Scientist: The target is hydrogenase maturation factor HypA from Eubacteriales: MHEISVVYDAIRIASENGQKNNIKSINKIFMRIGEFSCINEKSLNFAFDLLKKDTICEDASIIVETIKAKSLCNYCNEEFFIDYTNKICPKCKRHSSNIIGGHEILVWKIEGE

The starting minibinder is: GNVVYILPPKAESLEEIVEIVMLAIKSGKGNMPQFEEEARKMGIDPKKPTREEVKEVVLELRKKYKYIVIRIRQ

A model of the two together, with the target as the first chain:
């Protein structure tokens, strides 16, 4: 369900920008998806294959780049990578809950003819 | 084929956006109407800006647009 709305928006963004740039058929839609976004890539591709029909994206594939989650340490003022099990600043060893990246769901590049 | 970058300003580093603009200029195949219009308003030559001038223009574009759009023809 979440993947369906994500795909719908991705096709809309790609189609609008393709049309504005005189692209008649989109071949690739490049997405950046944060690892904390709760997106299943197989479900995303399944929804895409259904929703792309009769659009300028009909022959397209989605290319996913996963974005690692990051926090900002409030004590050191430095960014560091985290995961669900480890949010401890490597410099000062304090726990950080100031998450600044990892929830991204973006279309950032398209290719077409 | 054609490549279209659709760069949301909050989600992309300033450095990455600047590099893509520099790539488009260097290729000679870039189409960047937002960048070109803003550069001209700022008195910057959109075809031969310095890297610092590109950075200045991109900072203004980040304030105005939901997406910075850059097309590069191949």
């Amino acid at each position: 369900m979440h993947e369906i709305s994500v795909v719908y928006d991705a096709i809309r963004i790609a189609s609008e920008n393709g049309q504005k740039n005189n692209i008649k058929s989109i071949n690739k839609i490049f997405m950046r998806i944060g690892e904390f976004s709760c997106i299943n890539e197989k479900s995303l591709n399944f929804a895409f294959d259904l929703l792309k029909k009769d659009t300028i994206c009909e022959d397209a594939s989605i290319i996913v780049e996963t974005i690692k989650a990051k926090s900002l340490c409030n004590y050191c003022n430095e960014e560091f990578f985290i995961d669900y099990t480890n949010k401890i600043c490597p410099k000062c060893k304090r726990h950080s809950s100031n998450i600044i990246g990892g929830h991204e769901i973006l279309v950032w590049k398209i290719e077409g003819e | 084929g054609n490549v279209v970058y659709i760069l949301p300003p909050k989600a992309e580093s300033l450095e990455e956006i600047v590099e893509i603009v520099m790539l488009a200029i260097k290729s000679g195949k870039g189409n960047m109407p937002q960048f070109e219009e803003e550069a001209r308003k700022m008195g910057i030559d959109p075809k031969k800006p310095t890297r610092e001038e590109v950075k200045e223009v991109v900072l203004e574009l980040r304030k105005k647009y939901k997406y910075i759009v850059i097309r590069i023809r191949q």

Colleague: All structures and binding effects here are model predictions, so experiments might show something different.

Scientist: Is complex formation favoured or disfavoured by V4S+A11L in the binder?

Colleague: Neither; predicted formation is about the same, so the parent stays. In the binder's first strand, S4 keeps valine's packing and backbone hydrogen bond with target I110, and hydrogen-bonds to target N21 instead of packing against it. Loop residue A11 only grazes target L106, and leucine finds no lasting contact.

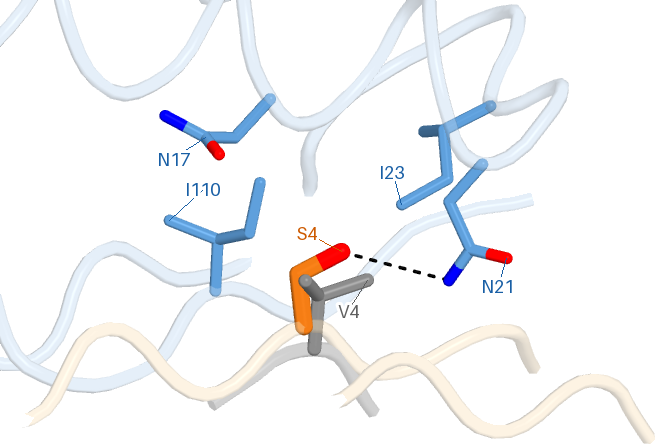
V4S near target N17, N21, I23 and I110, with the old side chain gray, the new one orange and target residues blue. Each close-up shows one of several predicted models, with close polar atoms joined by dashes; the description keeps to bonds found in a majority of the models.

Scientist: Can you help me understand the effect of N2R+P8L on recognition?

Colleague: Predicted recognition suffers greatly. In the parent, binder N2 rests against target I23 and binder P8 against target L106, at opposite ends of the first strand. The mutant cannot be placed reliably, so contacts cannot tell us which mutation is responsible.

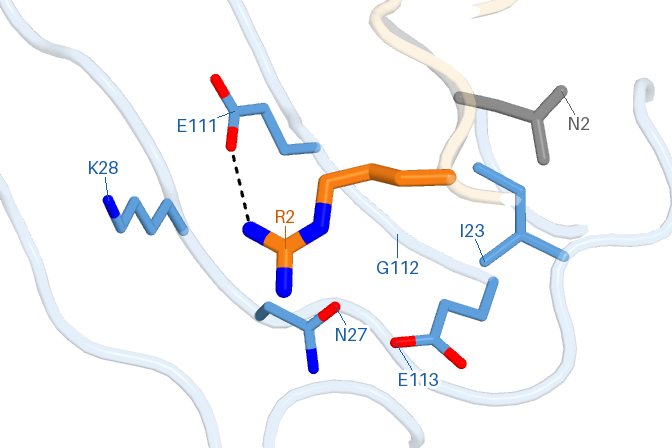
N2R near target I23, N27, K28, E111, G112 and E113.

Scientist: How does L23K alter the way the binder recognises the target?

Colleague: Modelled recognition is essentially unchanged, and leucine stays. Neither side chain at this position in the binder's first helix holds a contact with the target.

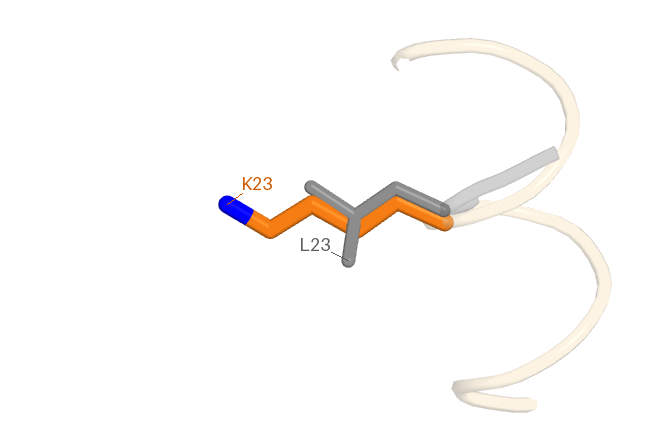
L23K, with no target residue close enough to draw.

Scientist: Does N2Y+G30S favour or disfavour complex formation?

Colleague: Formation is predicted to be favoured, and this design becomes the parent. Like asparagine, binder Y2 lies against target I23 and shares a backbone hydrogen bond with target G112. Its ring may cover the hydrophobic isoleucine better. Binder loop position 30 has no persistent contact before or after, but this pair alone cannot assign credit.

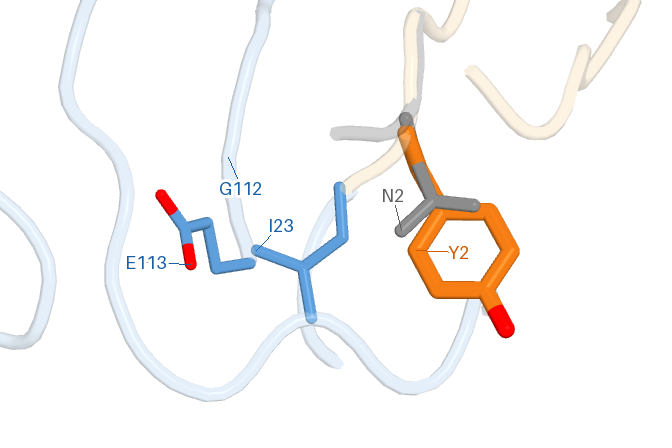
N2Y near target I23, G112 and E113.

Scientist: I wonder what R71N does to recognition.

Colleague: Recognition is expected to suffer. From the binder's second strand, R71 leans on target N21 and hydrogen-bonds to its backbone. Asparagine still touches N21 but bonds to its side chain, which suggests that arginine's reach to the backbone is useful.

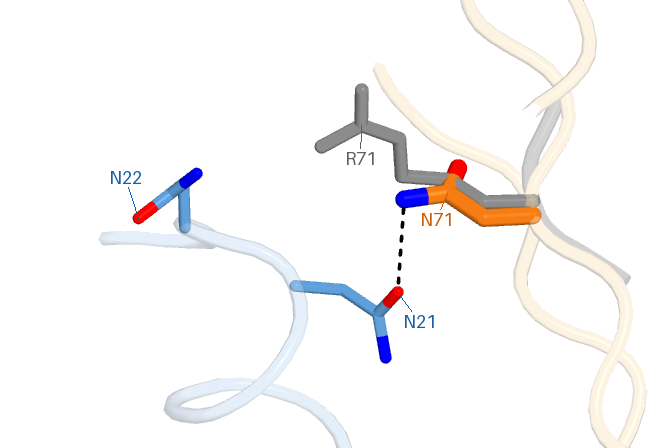
R71N near target N21 and N22.

Scientist: How does E16D+Q74R alter recognition?

Colleague: It worsens in the prediction. Binder E16, in the first helix, forms a salt bridge with target R32 that the shorter aspartate loses. At the binder's end, R74 turns a glancing contact with target E111 into a salt bridge. The new bridge may not repay the lost one, though the two effects are not separated.

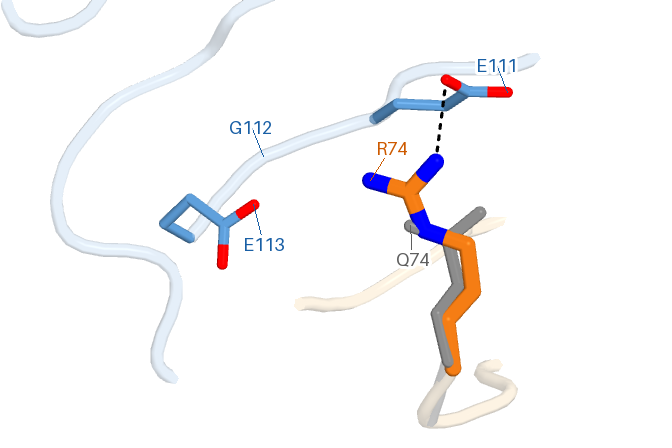
Q74R near target E111, G112 and E113.

Scientist: Is complex formation favoured or disfavoured by Y2K?

Colleague: Strongly disfavoured, as modelled. Binder K2 retains the contacts with target I23 and G112 and adds hydrogen bonds to the backbone of target N21 and N22. Meanwhile, binder R71 switches from the backbone of N21 to its side chain. The added bonds may be poor compensation for losing the ring and disturbing R71.

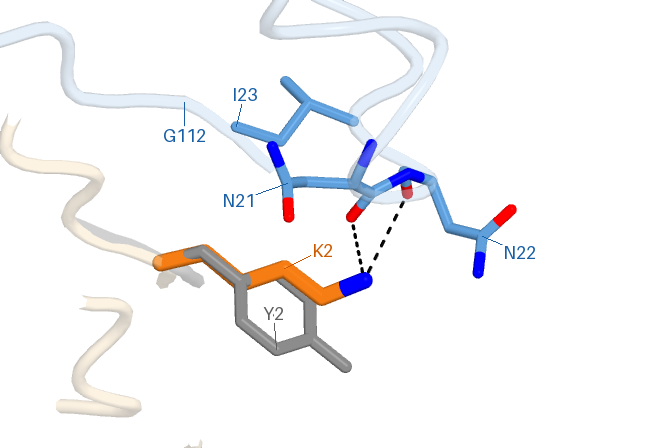
Y2K near target N21, N22, I23 and G112.

Scientist: Could you explain how I6L affects recognition?

Colleague: Computed recognition suffers. Both side chains, in the binder's first strand, sit against target N17 and W108, and the backbone hydrogen bond to W108 remains. The contacts don't explain the loss, although isoleucine's branching near the backbone generally suits strands better.

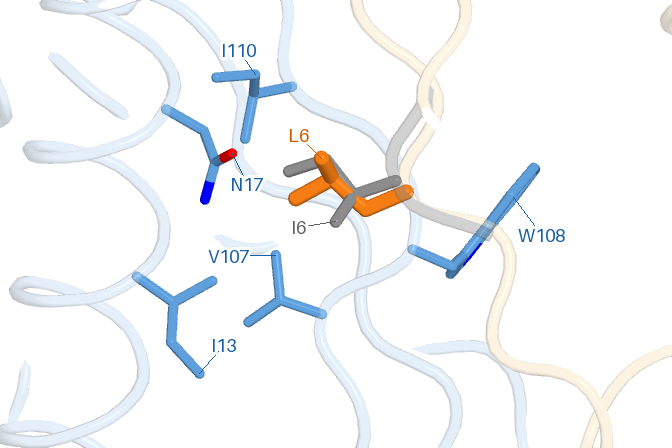
I6L near target I13, N17, V107, W108 and I110.

Scientist: How does the reversion Y2N change recognition?

Colleague: Predicted recognition worsens, although binder N2 still meets target I23 and G112. Because binder S30 remains, this design isolates position 2 and shows that tyrosine itself contributes, plausibly by offering I23 a broader nonpolar face.

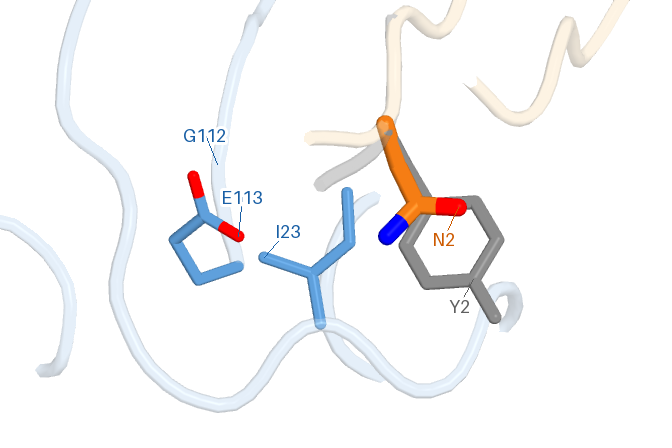
Y2N near target I23, G112 and E113.

Scientist: Does V3K favour or disfavour the complex?

Colleague: It is predicted to disfavour it heavily. Binder V3, in the first strand, nestles against target K109 and E111. Lysine makes a salt bridge with E111 but leaves K109, perhaps repelled by its like charge. The binder shifts: its Y2 loses target I23 and G112, and its V4 takes over those contacts while leaving target N21.

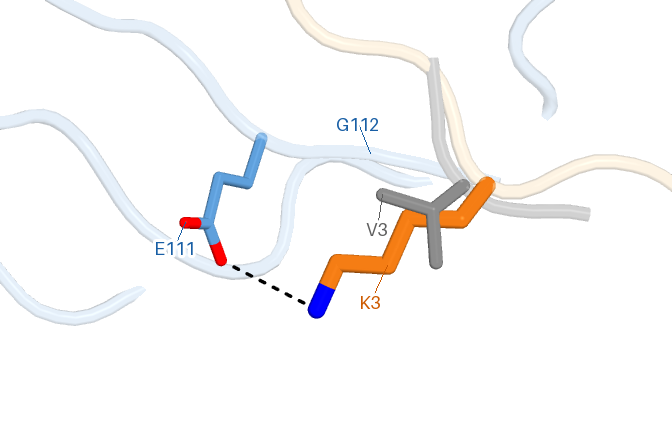
V3K near target E111 and G112, with the old binder laid onto the new pose.

Scientist: I wonder how well the binder recognises the target with V4Y+I6Y.

Colleague: Far less well, according to the prediction. Both tyrosines preserve the backbone pairing, and binder Y4 and Y6 add hydrogen bonds to target N21 and N17 respectively. However, position 4 stops packing against target I110, and binder R71 loses its hold on N21. Two rings may crowd this face of the strand, though neither can be blamed alone.

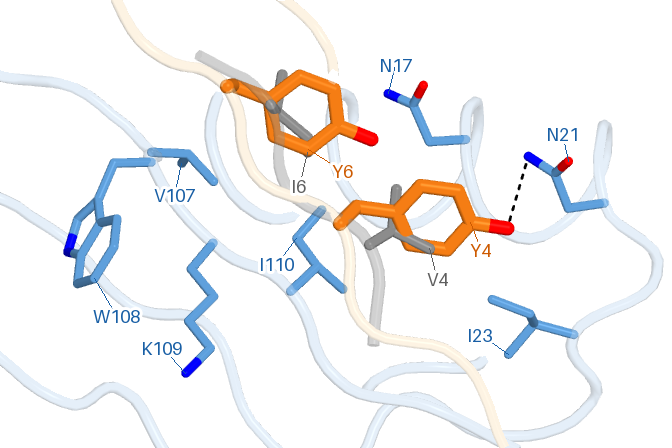
V4Y+I6Y near target N17, N21, I23, W108 and I110.

Scientist: How does Y2N+P8G alter recognition?

Colleague: Modelled recognition is about the same, so the parent keeps Y2 and P8. Binder N2 maintains the contacts with target I23 and G112. In the binder's loop, G8 lets go of target L106 and A11 settles against it instead. Since Y2N alone is worse, glycine appears to compensate, perhaps by letting the loop rearrange.

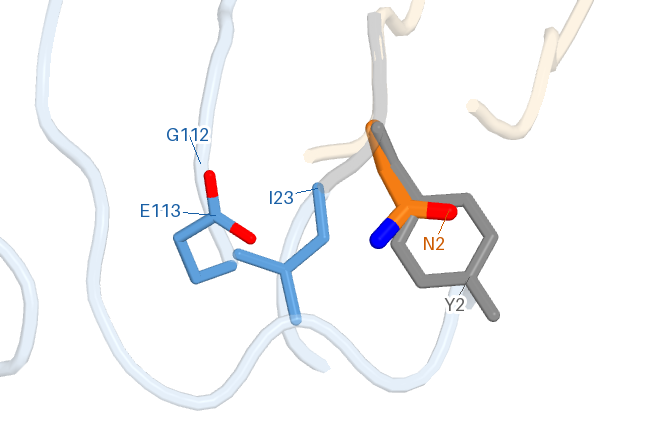
Y2N beside target I23, G112 and E113.

Scientist: Is complex formation favoured or disfavoured by V3K+E16Q?

Colleague: Sharply disfavoured in the prediction, with no dependable arrangement of the complex. The mutations replace the valine beside target K109 and E111 and remove the charge that pairs with target R32. V3K is very damaging alone, so the share of E16Q is unknown.

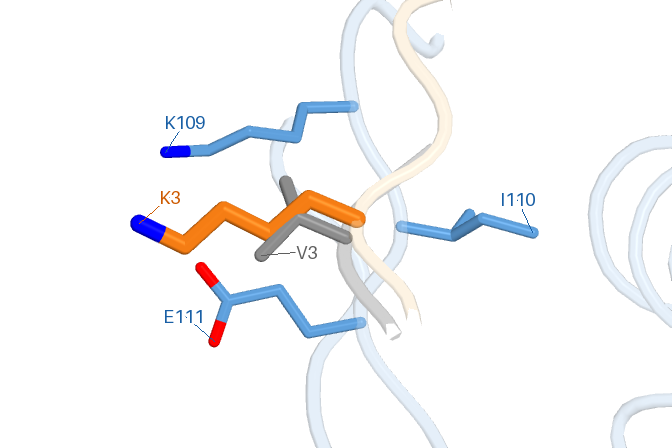
V3K near target K109, I110 and E111.

Scientist: Can you help me understand the effect of E12M on recognition?

Colleague: Predicted recognition improves greatly, making this the new parent. Binder loop residue E12 lies against target R32 and forms a salt bridge with it. Methionine gives that up to rest on target W108, and binder I6 gains contact with target I13. A flexible nonpolar chain on the tryptophan ring is probably worth more than this bridge, particularly as binder E16 still pairs with R32.

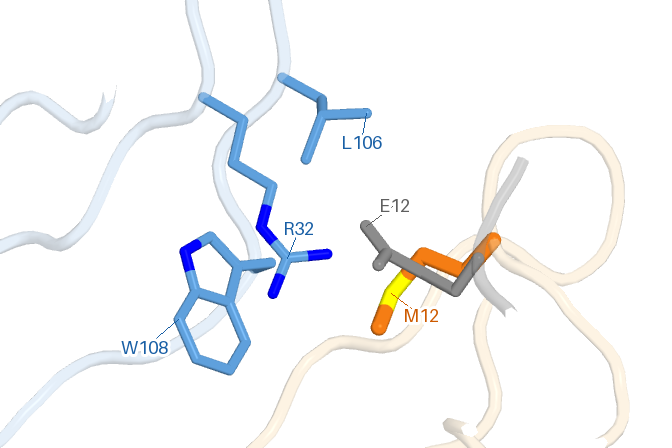
E12M near target R32, L106 and W108.

Scientist: How does I6Q alter recognition?

Colleague: Computed recognition worsens markedly. Binder I6 fits against target I13, N17 and I110. Glutamine hydrogen-bonds to N17, touches target W108 and preserves the backbone pairing, but loses both isoleucines. A polar amide seems a poor substitute for that hydrophobic packing.

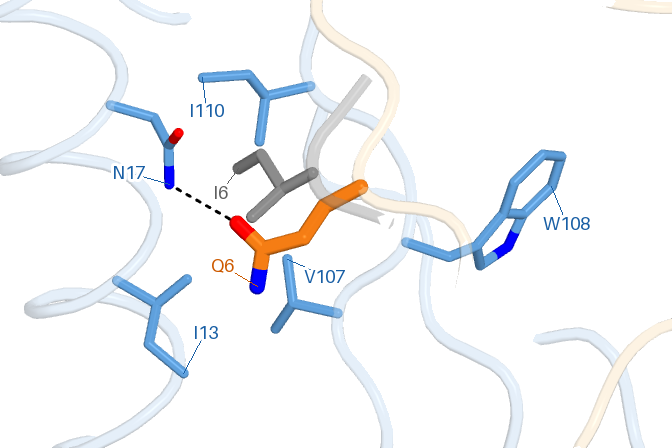
I6Q near target I13, N17, V107, W108 and I110.

Scientist: Does M12Y favour or disfavour complex formation?

Colleague: Formation is expected to be strongly disfavoured. Binder Y12 touches target R32 as well as W108, but binder I6 loses target I13 and I110. The rigid ring may prevent the close seating of the strand that methionine allows.

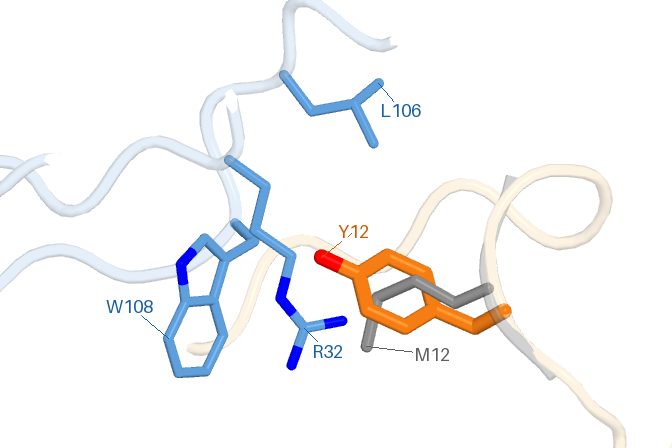
M12Y near target R32, L106 and W108.

Scientist: Which design is best overall?

Colleague: The one carrying N2Y+E12M+G30S, predicted to bind far better than the start, with a confidently modelled interface: GYVVYILPPKAMSLEEIVEIVMLAIKSGKSNMPQFEEEARKMGIDPKKPTREEVKEVVLELRKKYKYIVIRIRQ

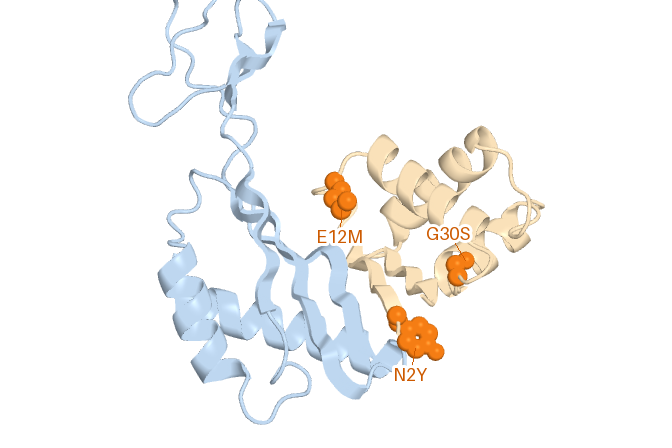
The whole final complex, with the target pale blue, the binder pale orange and side chains that differ from the start as orange spheres.

Scientist: What does this target want from a binder?

Colleague: The predictions favour a strand whose positions 2, 4 and 6 pair through the backbone with target G112, I110 and W108. Along it, they prefer tyrosine at 2 against target I23, valine at 3 beside target K109 and E111, and isoleucine at 6 against target I13 and I110. Small side chains, valine or serine, appear acceptable at 4. Binder Y5 lies against target W108 and K109, but is never varied.

Beyond the strand, they favour flexible, nonpolar methionine at 12 on target W108, arginine at 71 reaching the backbone of target N21, and probably glutamate at 16 pairing with target R32. They disfavour lysine at binder positions 2 or 3, leucine or glutamine at 6, paired tyrosines at 4 and 6, and tyrosine at 12. In these models, an extra hydrogen bond or salt bridge does not improve a design when it costs existing packing.